The target, the small subunit of acetolactate synthase 2 from a Gammaproteobacteria bacterium: MMHTFNIITLNQPAVVERLLRVVRHRSFAIHSLTVNAKDEQLTIELSVVGERPVEPLFNQIQKLYDVTNIGVTSSPPTSRIDS

The starting binder, a nanobody of 122 residues: QVQLVESGGGLVQAGGSLRLSCAASGSISSFNETGWYRQAPGKQRELVAVIYSSGRIEYADSVEGRSTISSDNAKNTVYLQLSSLKPEDTAVYYCNAVLNLSPYKGGYLQYWGQGTQVTVSS

Here is the predicted structure of the unmutated complex.
Amino acid sequence: MMHTFNIITLNQPAVVERLLRVVRHRSFAIHSLTVNAKDEQLTIELSVVGERPVEPLFNQIQKLYDVTNIGVTSSPPTSRIDS
Amino acid sequence: QVQLVESGGGLVQAGGSLRLSCAASGSISSFNETGWYRQAPGKQRELVAVIYSSGRIEYADSVEGRSTISSDNAKNTVYLQLSSLKPEDTAVYYCNAVLNLSPYKGGYLQYWGQGTQVTVSS
């Protein structure tokens, strides 16, 4: 299963490190990560792959005090690797 | 982990009918939105039909009058009945479910199935 998170956080140095630590602790593999800083916020797109339920990971990220908005889309991975 | 599994796709002649099924591994009555999308080769995924938790139903113009969406909460299954099928209805049909969490944080969870192929021959 591939899970794509769209996360809005406060723009603070430790936010991304803390996010990645949570992902590692939940045994998900990172597929891609994009972070854009805009003023006092970070906009984060994080795609992870794993066989574990996504809901506990979602809940743990949502509870981080820096996180102000979170969505996740879960889909079966595709076997096609092209544009 | 919520999973959606589509079935009922196949090859059908123009003017024919199909019933697609989407089995959910969780209670479908818990979702704010449950529905069907489709994607034809070289096109973007588009809405076909959706049931809202209010009971309101919405259809895309392209299938209005030729499709019926329904649910069976006891079986955790959403159905799409397609009739008067046309070659332009050829696509992969995807089941979709959305749980909108508290508006306080604006959180959501969205789930997609793997899709079922519908092919309409002329």

The site combines a target strand, roughly T68 to S75, with a neighbouring helix bearing E55, F58 and Q62. The binder's CDR3 loop runs along the strand, and binder Y108, Q110 and framework W112 pair their backbones with target I70, V72 and S74, as in a β-sheet. Binder L101 and L109 rest against target F58, while binder Y111 hydrogen-bonds to target E55. Numbering is sequential along each chain and follows no antibody scheme. All structures here are models, and every effect on binding is computed from them rather than measured.

The first step changes binder L to H at position 109, and predicted binding is sharply reduced. The leucine lies against target F58 and V72, bridging helix and strand, whereas the histidine variant cannot be placed reliably on the target. A polar ring is probably a poor match for this hydrophobic patch, and the starting design is kept.

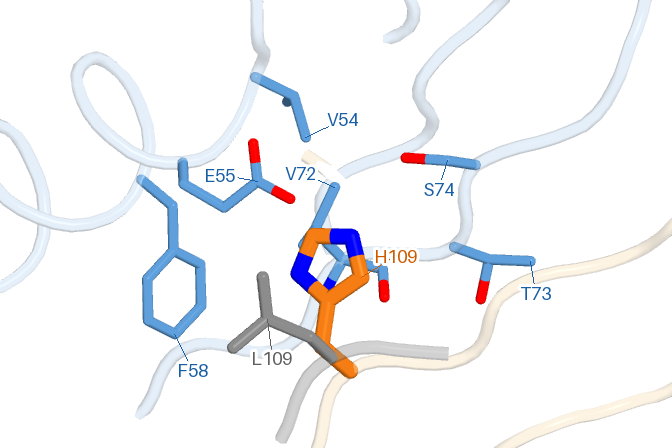
L to H at position 109, overlaid on the earlier pose, with the old side chain gray, the new one orange and target residues, including F58 and V72, blue. These views use one predicted model apiece and draw its polar contacts as dashes; some don't hold up in repeat predictions, and the text doesn't count them.

Next, G to T at position 107 is paired with L to W at position 109. The pair underperforms the starting design by a wide margin in silico. The glycine only grazes target I70, and the leucine sits on F58 and V72; after the change, no dependable binding mode emerges. Tryptophan may be too bulky for the leucine's place, but its effect cannot be separated from the threonine's.

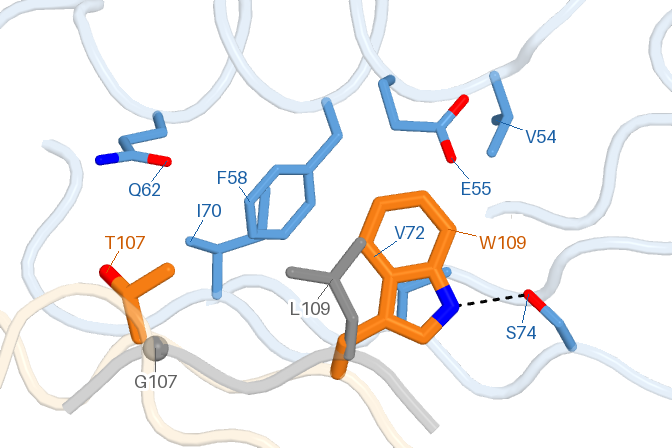
G to T at position 107 and L to W at position 109, with target F58, I70 and V72.

Combining L to F at position 109 with Y to K at position 111 is predicted to be very damaging. Phenylalanine remains hydrophobic, and lysine could in principle pair with target E55, yet the modelled complex is too uncertain to show either contact. The cause could be the larger ring, the loss of the tyrosine's contacts with target E55 and S74, or both.

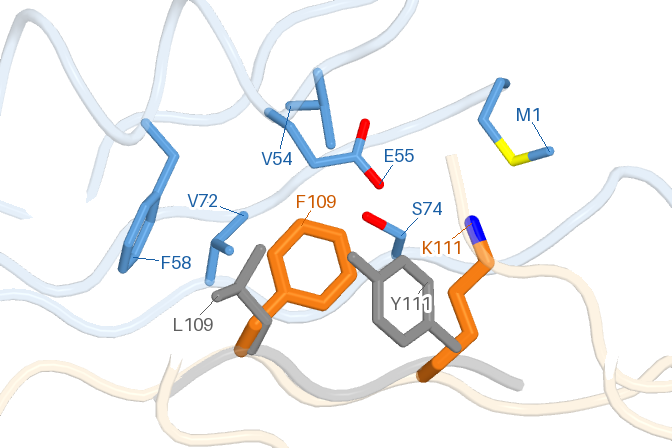
L to F at position 109 and Y to K at position 111, with target E55, F58, V72 and S74.

With G to E at position 107 alone, predicted binding falls far below that of the starting design. A residue with no side chain, lying close to target I70, becomes long and charged, and the binder no longer has a well-defined position. There may be little room for a carboxylate beside that nonpolar surface.

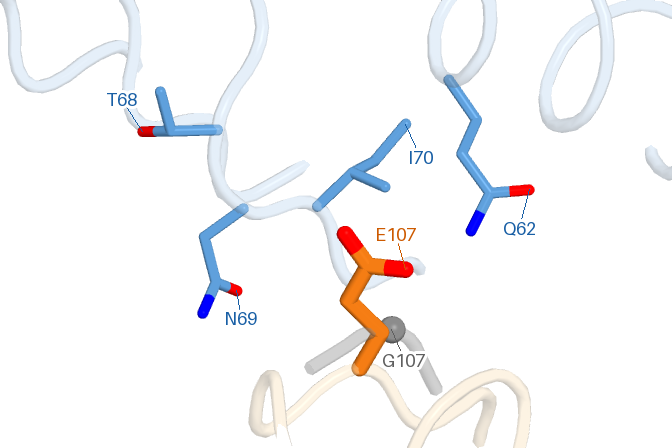
G to E at position 107, overlaid on the earlier pose near target Q62, N69 and I70.

The substitution of L to Y at position 101 is predicted to be tolerated, leaving binding about unchanged. Tyrosine preserves the contact with target F58 and adds a hydrogen bond to N59. Elsewhere, binder K105 meets target Q62, and binder G106 gains a backbone hydrogen bond with target I70. These added contacts bring no clear advantage, so the leucine stays.

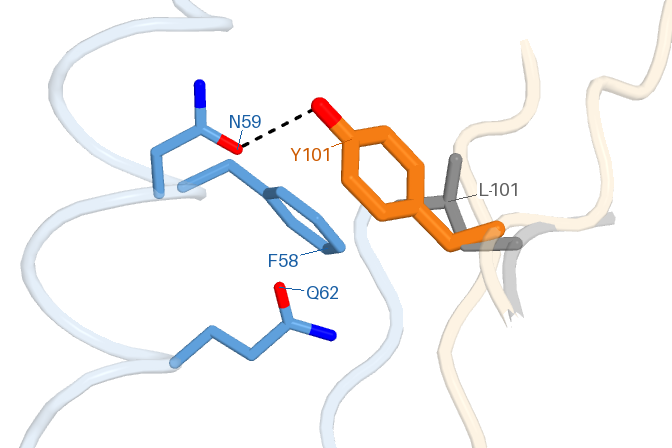
L to Y at position 101, with target F58, N59 and Q62.

Changing Y to R at position 108 together with L to P at position 109 greatly reduces predicted binding. The tyrosine pairs its backbone with target I70 and V72 and covers G71; the variant yields no trustworthy arrangement. Proline could distort this paired stretch, and arginine gives up the aromatic ring, but the step does not distinguish the two effects.

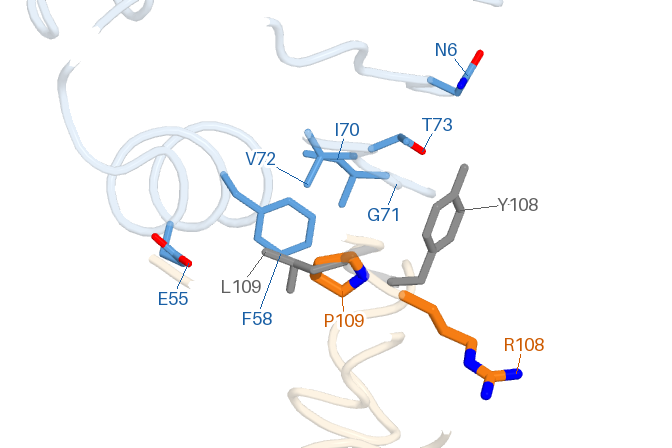
Y to R at position 108 and L to P at position 109, overlaid on the earlier pose with target F58, I70, G71 and V72.

A variant with G to P at position 106 outperforms the starting design in silico. Where glycine only brushes target N69 and I70, proline makes a backbone hydrogen bond with I70, necessarily through its carbonyl. Binder K105 also gains a hydrogen bond to the backbone of target L64. Proline's rigidity plausibly holds the loop in a shape suited to the strand. This becomes the best design so far.

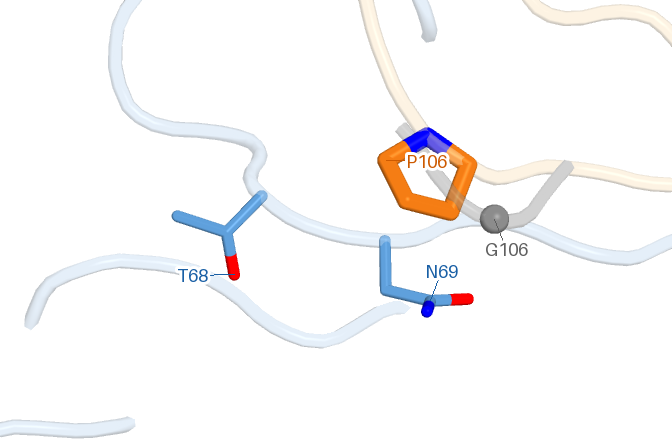
G to P at position 106, with target T68 and N69.

On that background, L to K at position 109 is predicted to be severely damaging. The leucine's packing against target F58 and V72 gives way to a complex that cannot be modelled with confidence. As with histidine, the likely difficulty is a polar group on a hydrophobic surface.

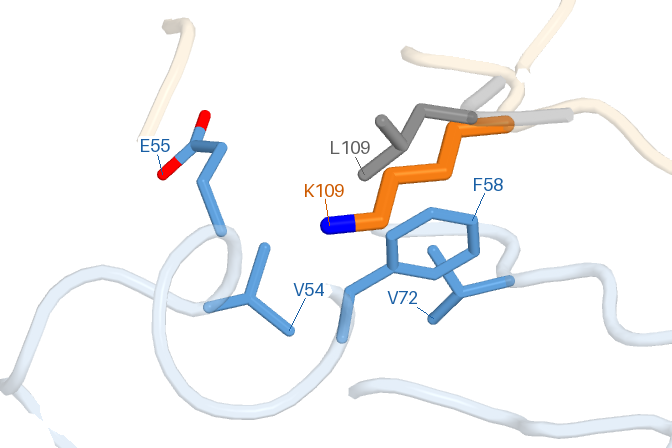
L to K at position 109, overlaid on the earlier pose with target E55, F58 and V72.

The next step joins Y to R at position 108 with Y to H at position 111, and it falls far short of the best design so far in silico. One tyrosine lies over target G71, and the other touches S74 and hydrogen-bonds to E55. With both replaced, the binder's placement is unresolved, and neither substitution can be blamed individually.

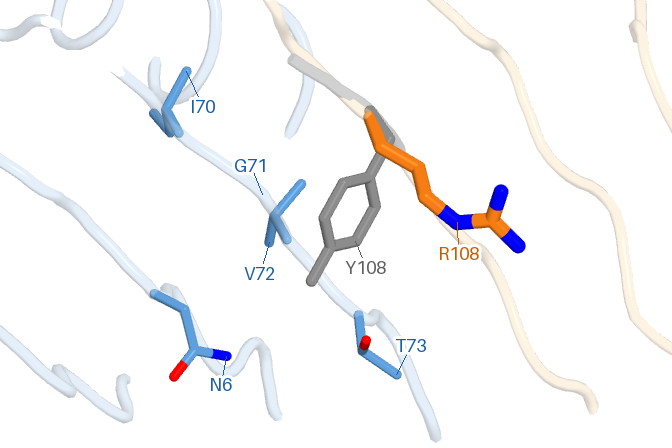
Y to R at position 108, with target N6, I70, G71 and V72.

Predicted binding is reduced by Y to F at position 108. Phenylalanine retains the backbone bonds to target I70 and V72 and the contact with G71, so these contacts do not explain the loss. The only chemical difference is the hydroxyl, which suggests that it contributes something, and tyrosine is retained.

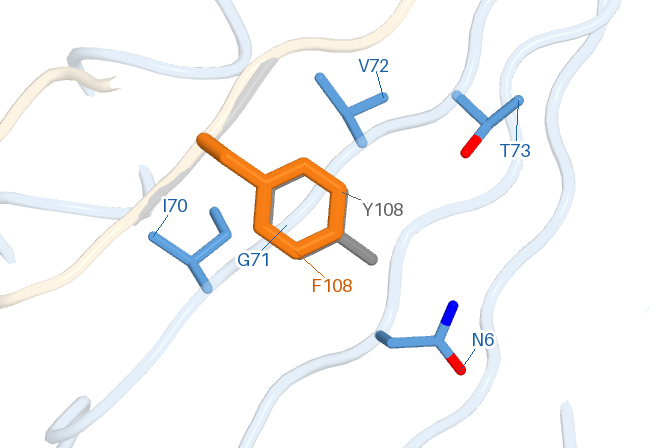
Y to F at position 108, with target N6 and the strand from I70 to T73.

Making P to L at position 106 alongside Q to L at position 110 causes a large drop in predicted binding. The proline pairs with target I70, while the glutamine pairs with V72 and S74 and both touches and hydrogen-bonds to T73. No credible interface is found for the variant. A looser loop and the loss of a polar partner for T73 are both possible causes.

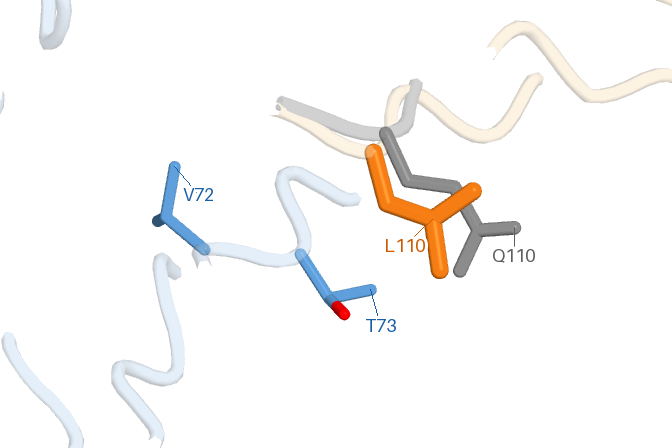
Q to L at position 110, with target V72 and T73.

The single substitution K to L at position 105 underperforms in silico. Lysine hydrogen-bonds to the backbone of target Q62, L64 and V67, around the end of the helix, where free carbonyls typically welcome a positive group. Leucine merely leans on Q62 and K63. Binder P106 gains a hydrogen bond to target Q62, and binder L109 a contact with target E55, but these apparently do not compensate. The lysine stays.

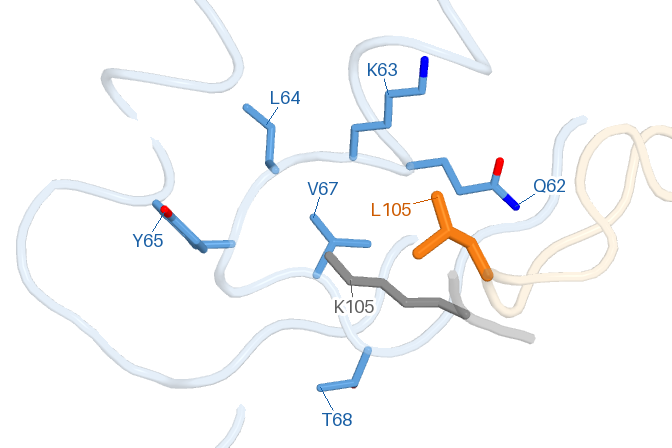
K to L at position 105, with target Q62, K63, L64 and V67.

Changing S to G at position 102 is predicted to be advantageous. Serine has only a glancing contact with target Q62, and glycine has no persistent contact at all, so direct interactions do not account for the gain. Glycine may let the loop turn with less strain. The best design so far now carries G102 and P106.

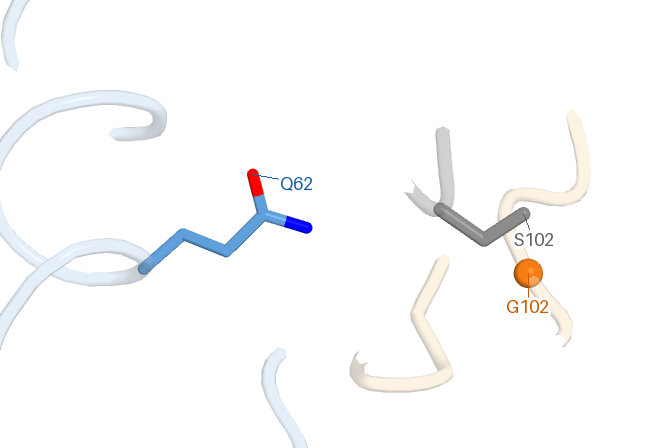
S to G at position 102, with target Q62.

Against this design, L to I at position 109 reduces predicted binding. Isoleucine still touches target F58 and V72 and also reaches E55, so no partner is lost. Since the two side chains are isomers, shape is the likely issue: branching next to the backbone may fit less well between helix and strand.

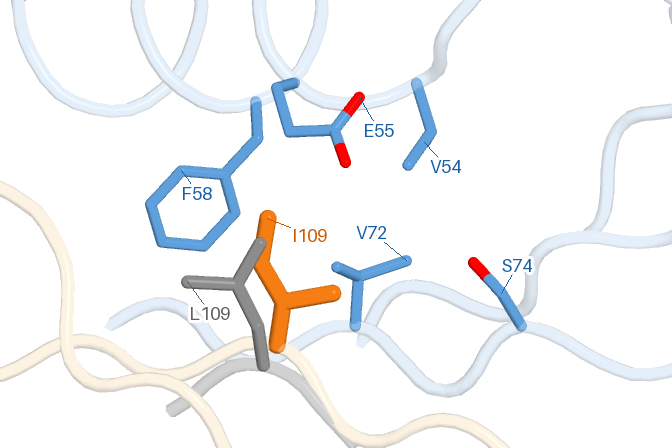
L to I at position 109, with target E55, F58 and V72.

A step with Y to E at position 108 is predicted to be damaging. The backbone bonds to target I70 and V72 survive, but the packing against G71 and V72 disappears. Target G71 has no side chain and leaves a flat surface, which a ring probably covers better than a flexible, charged group.

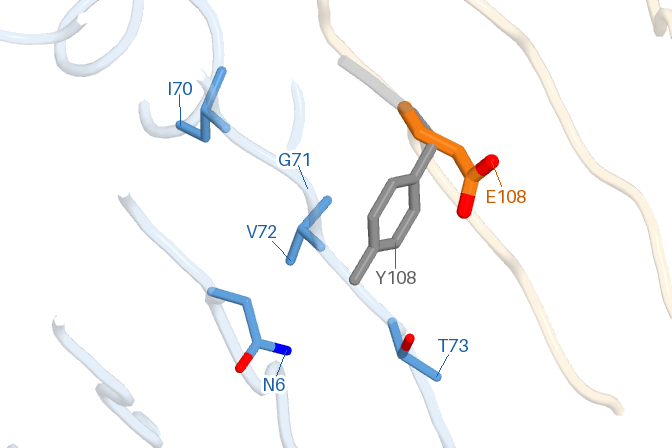
Y to E at position 108, with target N6, G71 and V72.

When N to Y at position 100 accompanies G to A at position 107, predicted binding is improved. Neither residue at position 100 keeps a steady hold on the target, whereas alanine settles against target F58 and I70, which glycine scarcely engaged. A methyl group may suit a nonpolar space that glutamate does not. The contacts point to the alanine, but an indirect contribution from the tyrosine cannot be excluded, and both are carried forward.

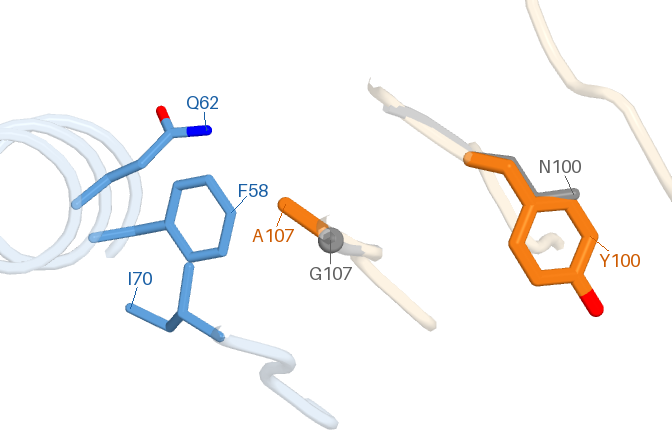
N to Y at position 100 and G to A at position 107, with target F58, Q62 and I70.

Repeated in this new setting, Y to F at position 108 underperforms the best design so far in silico. Here the tyrosine hydrogen-bonds to target N6. Phenylalanine loses that bond and the packing against V72, while keeping the backbone pairing and the contact with G71. This offers a plausible role for the hydroxyl, although the bond to N6 is absent from the earlier comparison.

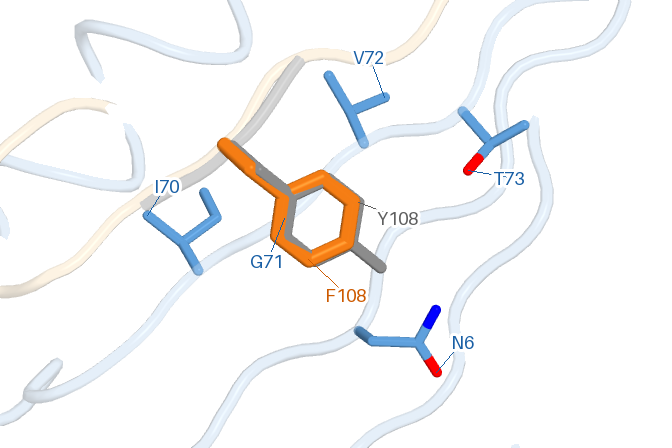
Y to F at position 108 in the design carrying A107, with target N6, G71 and V72.

The best design overall: QVQLVESGGGLVQAGGSLRLSCAASGSISSFNETGWYRQAPGKQRELVAVIYSSGRIEYADSVEGRSTISSDNAKNTVYLQLSSLKPEDTAVYYCNAVLYLGPYKPAYLQYWGQGTQVTVSS

It carries N to Y at position 100, S to G at position 102, G to P at position 106 and G to A at position 107. It far outperforms the starting design in silico, and its interface is predicted with moderate confidence.

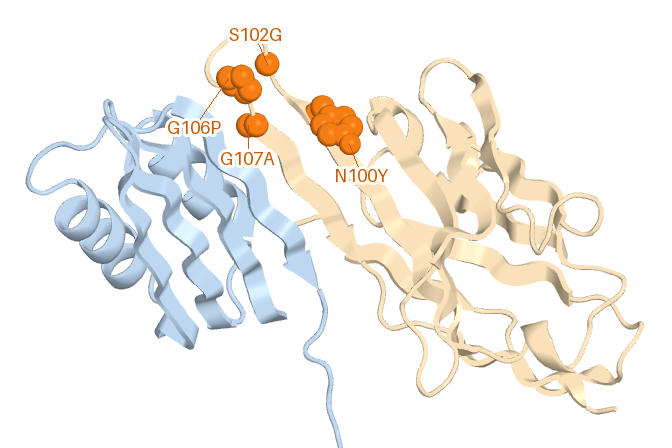
The whole final complex, with the target pale blue, the binder pale orange and the side chains that differ from the start as orange spheres.

The predictions favor a binder that pairs its backbone with the target strand from I70 to S74, through positions 106, 108, 110 and 112, and covers the hydrophobic patch around target F58 with positions 101, 107 and 109. Leucine is preferred at 109, even over isoleucine, while 101 accepts leucine or tyrosine. Position 108 favors tyrosine, apparently for both ring and hydroxyl, and 105 favors lysine, which reaches the target backbone at the end of the helix. The loop does best with proline at 106, glycine at 102 and alanine at 107, the last tested only together with tyrosine at 100.

Binder Q110 and Y111 supply hydrogen bonds to target T73 and E55 and seem worth keeping, though neither is varied alone. Framework Q1, V2 and Q114 complete the rim against target P53 to E55 and P76. The predictions disfavor polar or charged residues at 109, glutamate at 107 or 108, removal of the hydroxyl at 108 and leucine at 105. Large aromatics or proline at 109 and arginine at 108 are also suspect, on the weaker evidence of paired substitutions.